Interviewer: The target is the putative HNH nuclease YajD from Staphylococcaceae: MIAIPVRKCSKVNCNKLIPFTETYCDDHKELTKQSNKDYETFRYERDKQFIKEYNKKIWKDTRKSIMLRDDGLCQYCLAEGIIQRAEVVDHFIPMRDAFEKRFDADNLVASCIRHNTLKEQDERRLRNNEITIEEFKLRWRFGNESL

The starting minibinder is: MDKEKIDKLIEEMRELLEEKYSDKENLLEIADEFLDKLQESAANGELNEDIIYSLGKFLIQVIQYAQDDDEGDEVINKVIDKFMEIIDEYEAQ

Predicted structure:
């Protein structure tokens, strides 16, 4: 009989051996649901924190600086040869993926809402590992690299 | 999720923006598009955190774009508070 590999149940101080495909033994299976709930709670609190970042003085000043740098024009439209007014300042790499870059001028782009909405679809693909960061940067190039 | 509570929060935001920015028709049109999308998503059972977050960040920035440099944060703080309540209501599901 071929032995199936085993692992220890992930509950602290539990020593039950379970199939390697499982995280918790039968006695602790409820922890799978709690772990998913904890992640959802963390995600909601994080997103609330990100919304609050837009009301900080440093953000307001940074937004004005980027709009001035980019002449109030959508840089994604400009890369396509189109002159279009920007409505928002986009985090090229979103706060969800690189919070520490939220005020970096190199990560900020004046953008129209249409391109920002299209970019959100690719941001989900990047987060899900469906595309690489290099593929994402190639599609969403701006500044001296894309022009 | 309590759709009536979500609708009330959305209508409160519309009233706030209409009261404060009655002379800024382009802002109100864009804001109404965002709030309509949020309301439709709640009504269709398609509301999720990504939609709430995305519309929140867009609406806040559109308001900031339309404001004069010296305008206060009161309107934006109230809008943020409404989006916080919507996220909390969604999470409580």
């Amino acid at each position: 009989m071929i032995a199936i590999p085993v692992r220890k149940c992930s509950k602290v101080n539990c020593n039950k051996l379970i199939p390697f495909t499982e995280t918790y033994c039968d006695d602790h299976k409820e922890l799978t649901k709690q772990s998913n709930k904890d992640y959802e709670t963390f995600r909601y609190e994080r997103d609330k924190q990100f919304i609050k970042e837009y009301n900080k003085k440093i953000w307001k000043d940074t937004r004005k600086s980027i709009m001035l740098r980019d002449d109030g024009l959508c840089q994604y439209c400009l890369a396509e040869g189109i002159i279009q007014r920007a409505e928002v300042v986009d985090h090229f790499i979103p706060m969800r993926d690189a919070f520490e870059k939220r005020f970096d001028a190199d990560n900020l782009v004046a953008s129209c809402i249409r391109h920002n909405t299209l970019k959100e679809q690719d941001e989900r693909r990047l987060r899900n590992n469906e595309i690489t960061i290099e593929e994402f940067k190639l599609r969403w190039r701006f500044g001296n690299e894309s022009l | 999720m309590d759709k009536e509570k979500i609708d009330k929060l959305i209508e409160e935001m519309r009233e706030l923006l209409e009261e404060k920015y009655s002379d800024k028709e382009n802002l109100l049109e864009i804001a109404d598009e965002f709030l309509d999308k949020l309301q439709e998503s709640a009504a269709n059972g398609e509301l999720n955190e990504d939609i709430i977050y995305s519309l929140g960040k867009f609406l806040i920035q559109v308001i900031q774009y339309a404001q004069d440099d010296d305008e206060g944060d009161e309107v934006i703080n109230k809008v943020i508070d409404k989006f916080m309540e919507i996220i909390d209501e969604y999470e409580a599901q």

All structures and binding changes here are computed rather than measured, and reflect how a prediction model rates each variant's interface.

What does E49V+D50Y+Q61L do to the binder?

Designer: Computed binding goes down sharply. In the starting design, our baseline, E49 and D50 form salt bridges with target R43 and R96, while Q61 hydrogen-bonds to the backbone of target V89. The replacements remove both charges and the amide, and the variant has no reliable predicted placement.

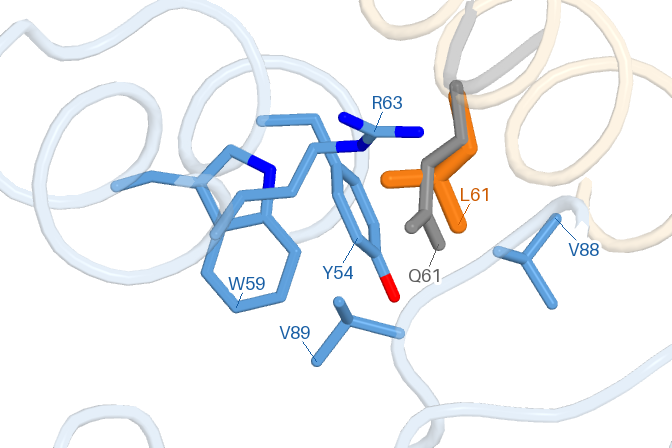
Q61L is overlaid on the baseline pose, with the old side chain gray, the new one orange, and target residues including Y54, V88 and V89 blue. These views use one predicted model apiece and draw its polar contacts as dashes; the discussion ignores those that don't recur across predictions.

Interviewer: What about Y53R+M84W?

Designer: Computed binding goes down. Binder Y53 lies against target F50 and I51. In a shifted pose, the arginine pairs with target D47 but also sits near R43 and R96, whose positive charges may repel it. The tryptophan keeps methionine's contacts with target K48 and I51, trading K52 for Y44 and D47.

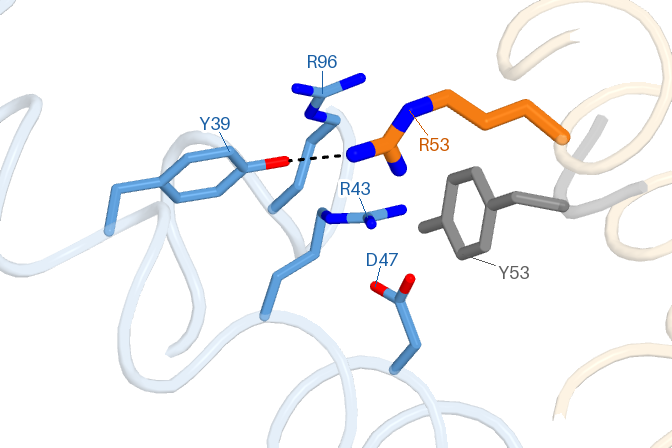
Y53R is shown near target Y39, R43, D47 and R96, with the old binder overlaid on the new pose.

Interviewer: How does I76Y+I87R fare?

Designer: It takes computed binding far down. Both isoleucines are on binder helix 4, I76 against target N55 and I87 against target Y44 and K48. A bulky ring may fit poorly, and arginine may repel K48, but there is no dependable pose to check.

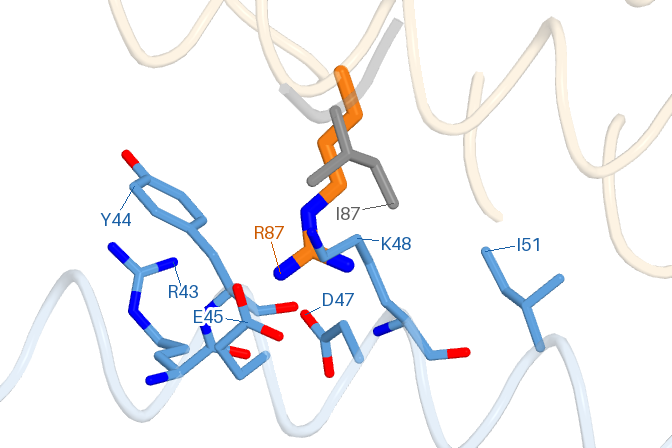
I87R is overlaid on the baseline pose near target Y44 and K48.

Interviewer: And Q61M+D73Q?

Designer: Computed binding drops steeply, leaving the binder's placement uncertain. Methionine cannot replace the hydrogen bond from Q61 to target V89, and neutralizing loop residue D73 removes its salt bridge with target K60. Either loss could be responsible.

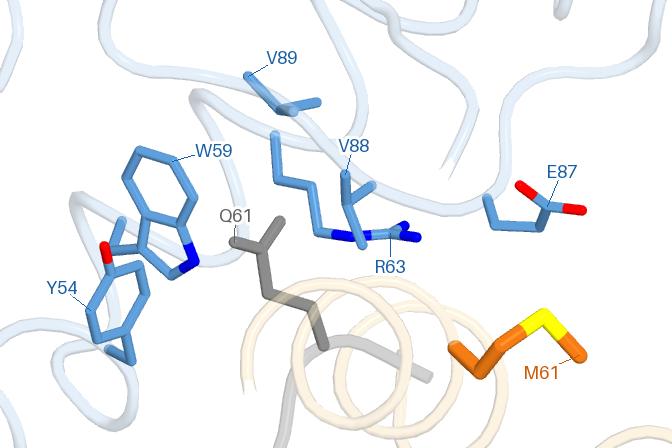
Q61M is overlaid on the baseline pose beside target Y54, V88 and V89.

Interviewer: What happens with D50S+D88A+E91K?

Designer: Computed binding goes down a long way, and no clear pose emerges. Binder D50 and D88 pair with target R96 and K48, which serine and alanine cannot do by charge. Lysine might relieve the repulsion between binder E91 and target E45, but any such benefit appears outweighed.

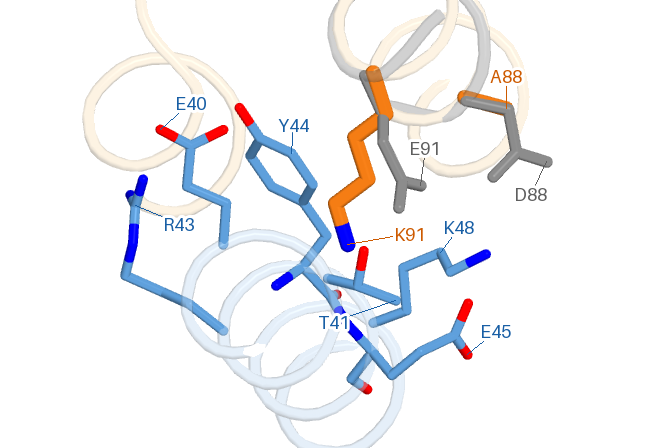
E91K and D88A are overlaid on the baseline pose near target Y44, E45 and K48.

Interviewer: What does Y65D+G72E+E91D give?

Designer: Computed binding goes up, and this becomes the baseline. On helix 3, Y65 rests against target R63, whereas aspartate forms a salt bridge with it. Binder Q61 also gains contact with target W59 and a hydrogen bond to R63. The shorter D91 no longer touches target Y44 or sits near the like charge of E45, and position 72 makes no steady contact before or after. Better charge matching may explain the gain, though no mutation is isolated.

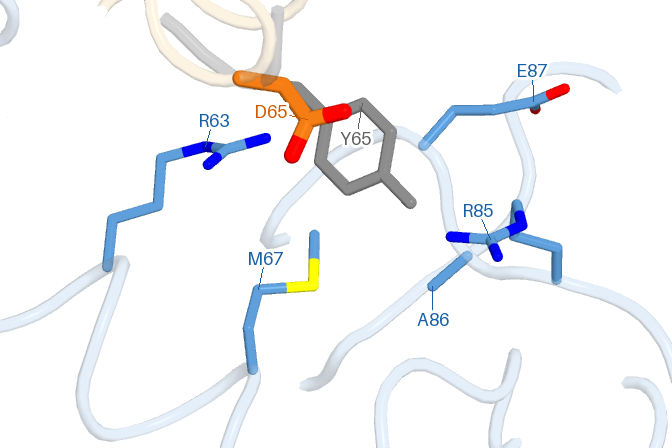
Y65D is shown with target R63, R85 and E87.

Interviewer: From that baseline, what about Q61I+D65G?

Designer: Computed binding falls heavily, with no trustworthy pose. Isoleucine lacks the amide that Q61 offers near target R63 and V89, while glycine gives up the salt bridge to R63 and may loosen helix 3.

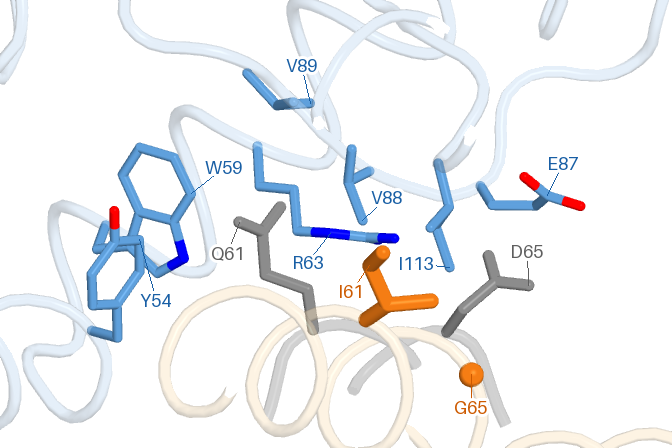
Q61I and D65G are overlaid on the baseline pose near target W59, R63 and V89.

Interviewer: How about E71M+I80L?

Designer: Computed binding is far lower, and the binder cannot be placed reliably. Loop residue E71 has no steady partner, while I80 sits against target I51 and N55. Leucine's different branching might fit poorly, but the contacts do not explain so large a drop.

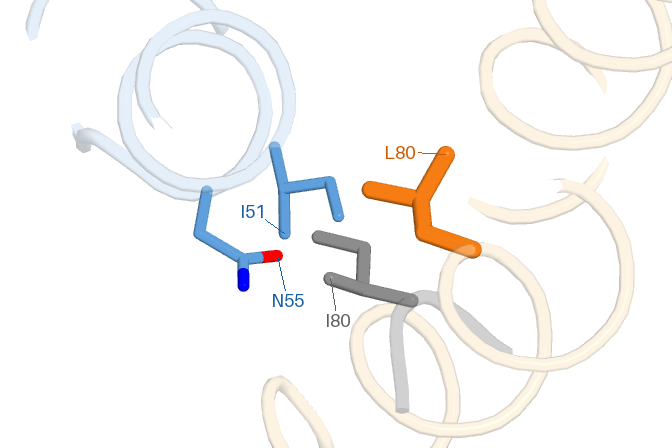
I80L is shown beside target I51 and N55.

Interviewer: And K57G+F58I?

Designer: Computed binding is about unchanged, so the baseline stays. Glycine loses the K57 salt bridge to target E120 and only grazes Y54. Isoleucine keeps the F58 contact with target I113 but not N116. Neither original side chain seems essential, although new packing, such as binder Y53 against target M95, may compensate.

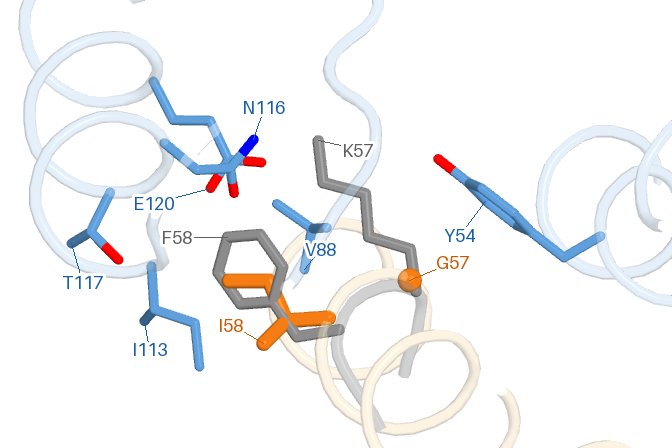
F58I and K57G are shown with target Y54, I113, N116 and E120.

Interviewer: What comes of Q61I+D91L?

Designer: A large fall in computed binding, without a settled pose. Binder D91 has no steady contact to lose, so the likelier cause is replacing Q61, which nestles against target Y54, W59 and V88 while hydrogen-bonding to R63 and V89.

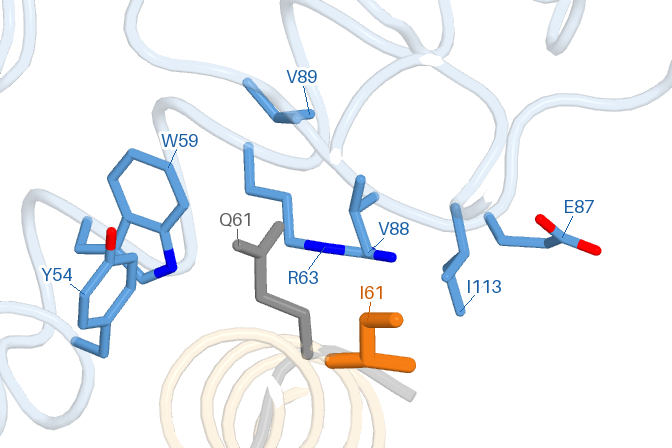
Q61I is overlaid on the baseline pose among target Y54, W59, R63 and V88.

Interviewer: What about Q61Y+N77T?

Designer: Computed binding goes down sharply, and the pose is unresolved. Tyrosine can hydrogen-bond, but its ring may not fit glutamine's site. On helix 4, threonine may be too short to keep the hydrogen bond from N77 to target N55.

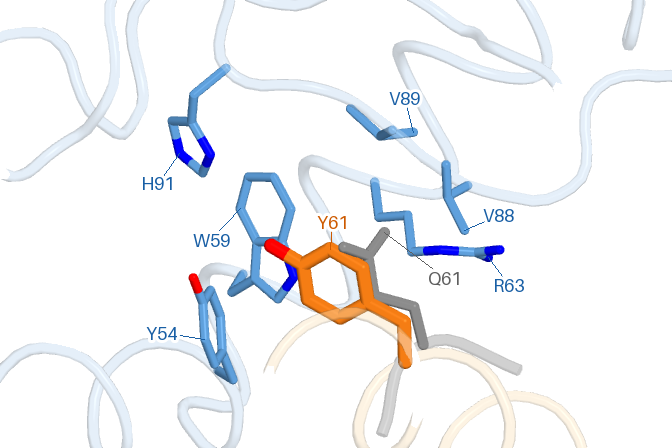
Q61Y is shown with target Y54, W59, V89 and H91.

Interviewer: How does D88P+D91S do?

Designer: Computed binding ends up far down, with no convincing placement. Neither binder aspartate steadily touches the target in this baseline, so lost contacts do not explain it. Proline lacks a backbone amide hydrogen and may disrupt the end of helix 4.

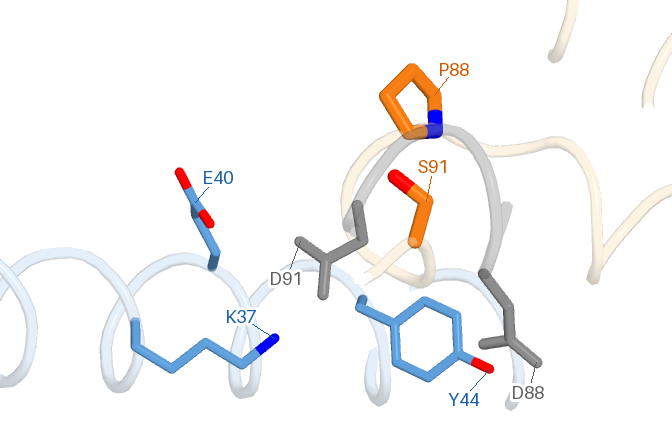
D91S and D88P are overlaid on the baseline pose near target K37, E40 and Y44.

Interviewer: And K57Y+D69Y+I76Q?

Designer: Computed binding drops greatly, and no firm pose is predicted. The tyrosines remove salt bridges from binder K57 to target E120 and from binder D69 to target K64, while glutamine replaces a hydrophobic contact with target N55. Since losing K57 is tolerated in K57G+F58I, added bulk or the other mutations seem likelier causes.

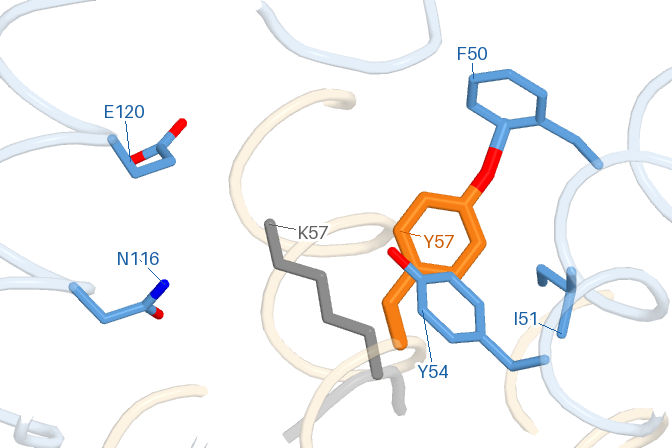
K57Y is shown near target F50, Y54 and E120.

Interviewer: What does E49D+V62L+D88V do?

Designer: It sends computed binding far down. Binder D49 keeps the salt bridge to target R43, L62 loses valine's faint touch on target I113, and the new valine at 88 meets target Y44. Elsewhere, binder Q61 loses its packing against target Y54 and W59, which may contribute to the drop.

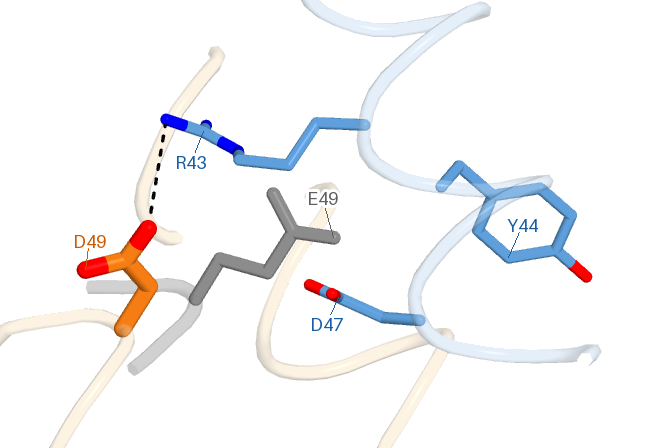
E49D is shown with target R43, Y44 and D47.

Interviewer: What about E71D+D73L?

Designer: Computed binding goes down steeply, leaving no reliable pose. Both lie in the binder loop before helix 4, where E71 has no steady partner and D73 pairs with target K60. Losing that salt bridge is the more plausible cause, consistent with the variant containing D73Q.

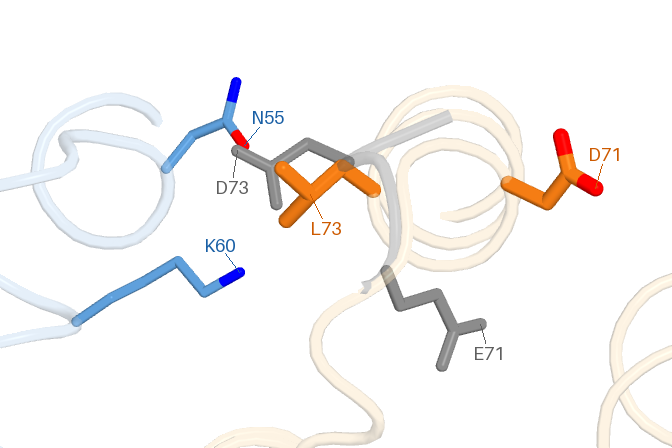
D73L and E71D are overlaid on the baseline pose near target N55 and K60.

Interviewer: How does V62S+M84F turn out?

Designer: Computed binding is much lower. Serine loses the light contact with target I113. Binder M84 lies against target K48 and K52, whereas phenylalanine meets Y44, D47, K48 and I51. The pose shifts and binder Y53 leaves target F50, so accommodating the ring may cost packing elsewhere.

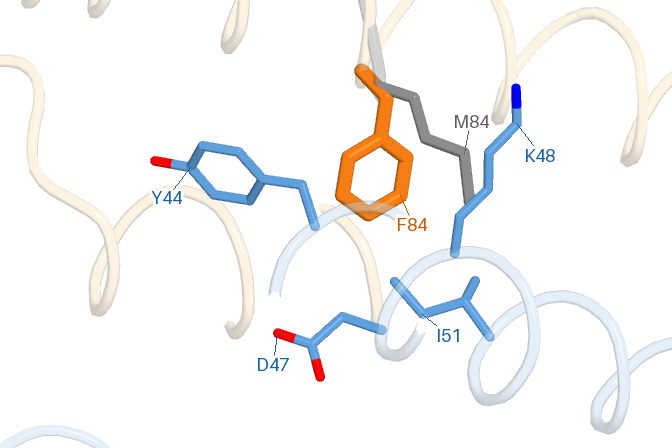
M84F is shown near target Y44, D47, K48 and I51, with the old binder overlaid on the new pose.

Interviewer: And Q67A+D88E?

Designer: Computed binding goes far down. Binder position 67 has no steady contact either way, and E88 newly reaches target Y44. Binder D69 loses its salt bridge to target K64 and Q61 leaves target W59, although E72 gains a bridge to target K60. These mixed changes do not clearly explain the drop.

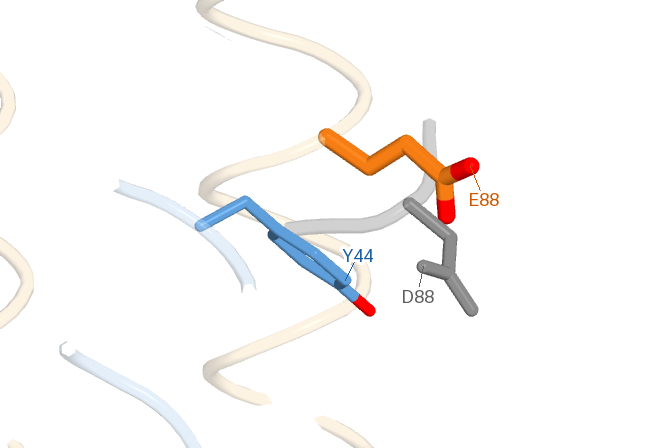
D88E is shown beside target Y44.

Interviewer: What happens with F58L+D65Y+E85K?

Designer: Computed binding holds roughly level, and the baseline is kept. Binder L58 only brushes target V88, N116 and T117, while position 85 still has no steady partner. Tyrosine trades the salt bridge with target R63 for a hydrogen bond to R85 and packing against E87, suggesting that the bridge is replaceable.

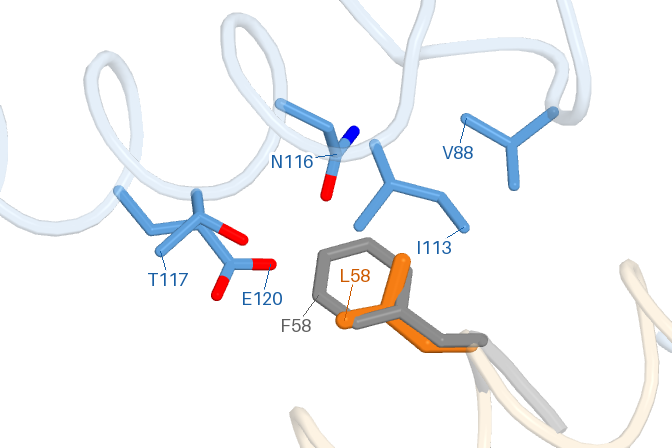
F58L is shown with target V88, I113, N116 and T117.

Interviewer: What about N26R+D65L?

Designer: Computed binding goes up sharply, making this the baseline. On helix 2, N26 has no steady contact, but arginine forms a salt bridge with target E87. Leucine gives up the bridge to target R63 and lightly touches E87 and I113. The pose shifts, and binder Y53 now hydrogen-bonds to target R96. Adding a positive charge and removing a negative one near E87 may favor this arrangement, but the mutations' effects cannot be separated.

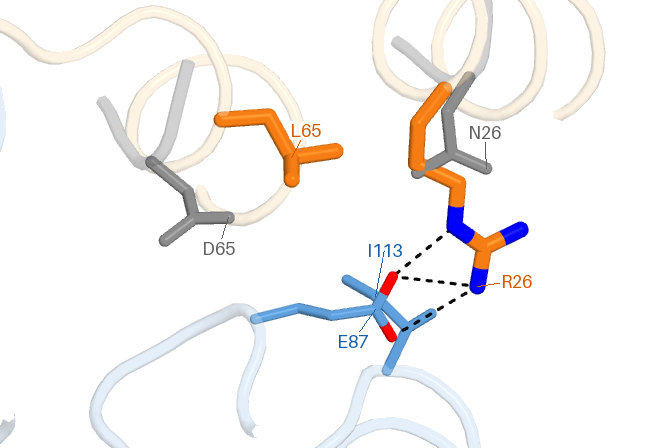
D65L and N26R are shown near target E87 and I113, with the old binder overlaid on the new pose.

Interviewer: Which design is best overall?

Designer: The one carrying N26R+Y65L+G72E+E91D, whose computed binding is far above the start's: MDKEKIDKLIEEMRELLEEKYSDKERLLEIADEFLDKLQESAANGELNEDIIYSLGKFLIQVIQLAQDDDEEDEVINKVIDKFMEIIDEYDAQ

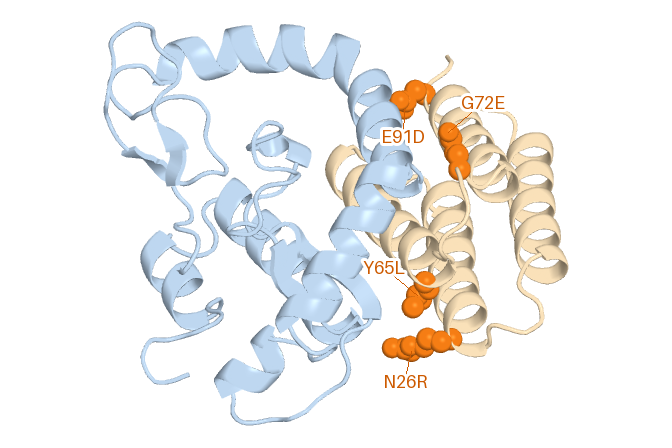
The final complex has the target in pale blue and the binder in pale orange, with side chains that differ from the start as orange spheres.

Interviewer: What does this target want from a binder?

Designer: The predictions favor an interface carried by helices 3 and 4, with glutamine at 61. Every variant replacing it fares far worse, though always alongside other mutations. In the final pose, Q61 hydrogen-bonds to target N116 and T117, while binder Q64 takes over the bonds to target R63 and V89. Binder Y53, S54 and N77 add hydrogen bonds to target R96, E120 and N55, respectively.

They also favor hydrophobic side chains over target Y44, I51 and Y54, supplied by binder I52, L59, I60, I63, I80, F83, M84 and I87. Around these, binder E49, D69 and D81 pair with target R43, K64 and K52, and binder R26, introduced together with L65, pairs with target E87.

Binder positions 57, 58 and 65 tolerate some substitutions. As far as combined mutations can show, the predictions disfavor aromatic rings at 84, proline in helix 4, arginine at 53 or 87, and replacing D50, D73 or I76.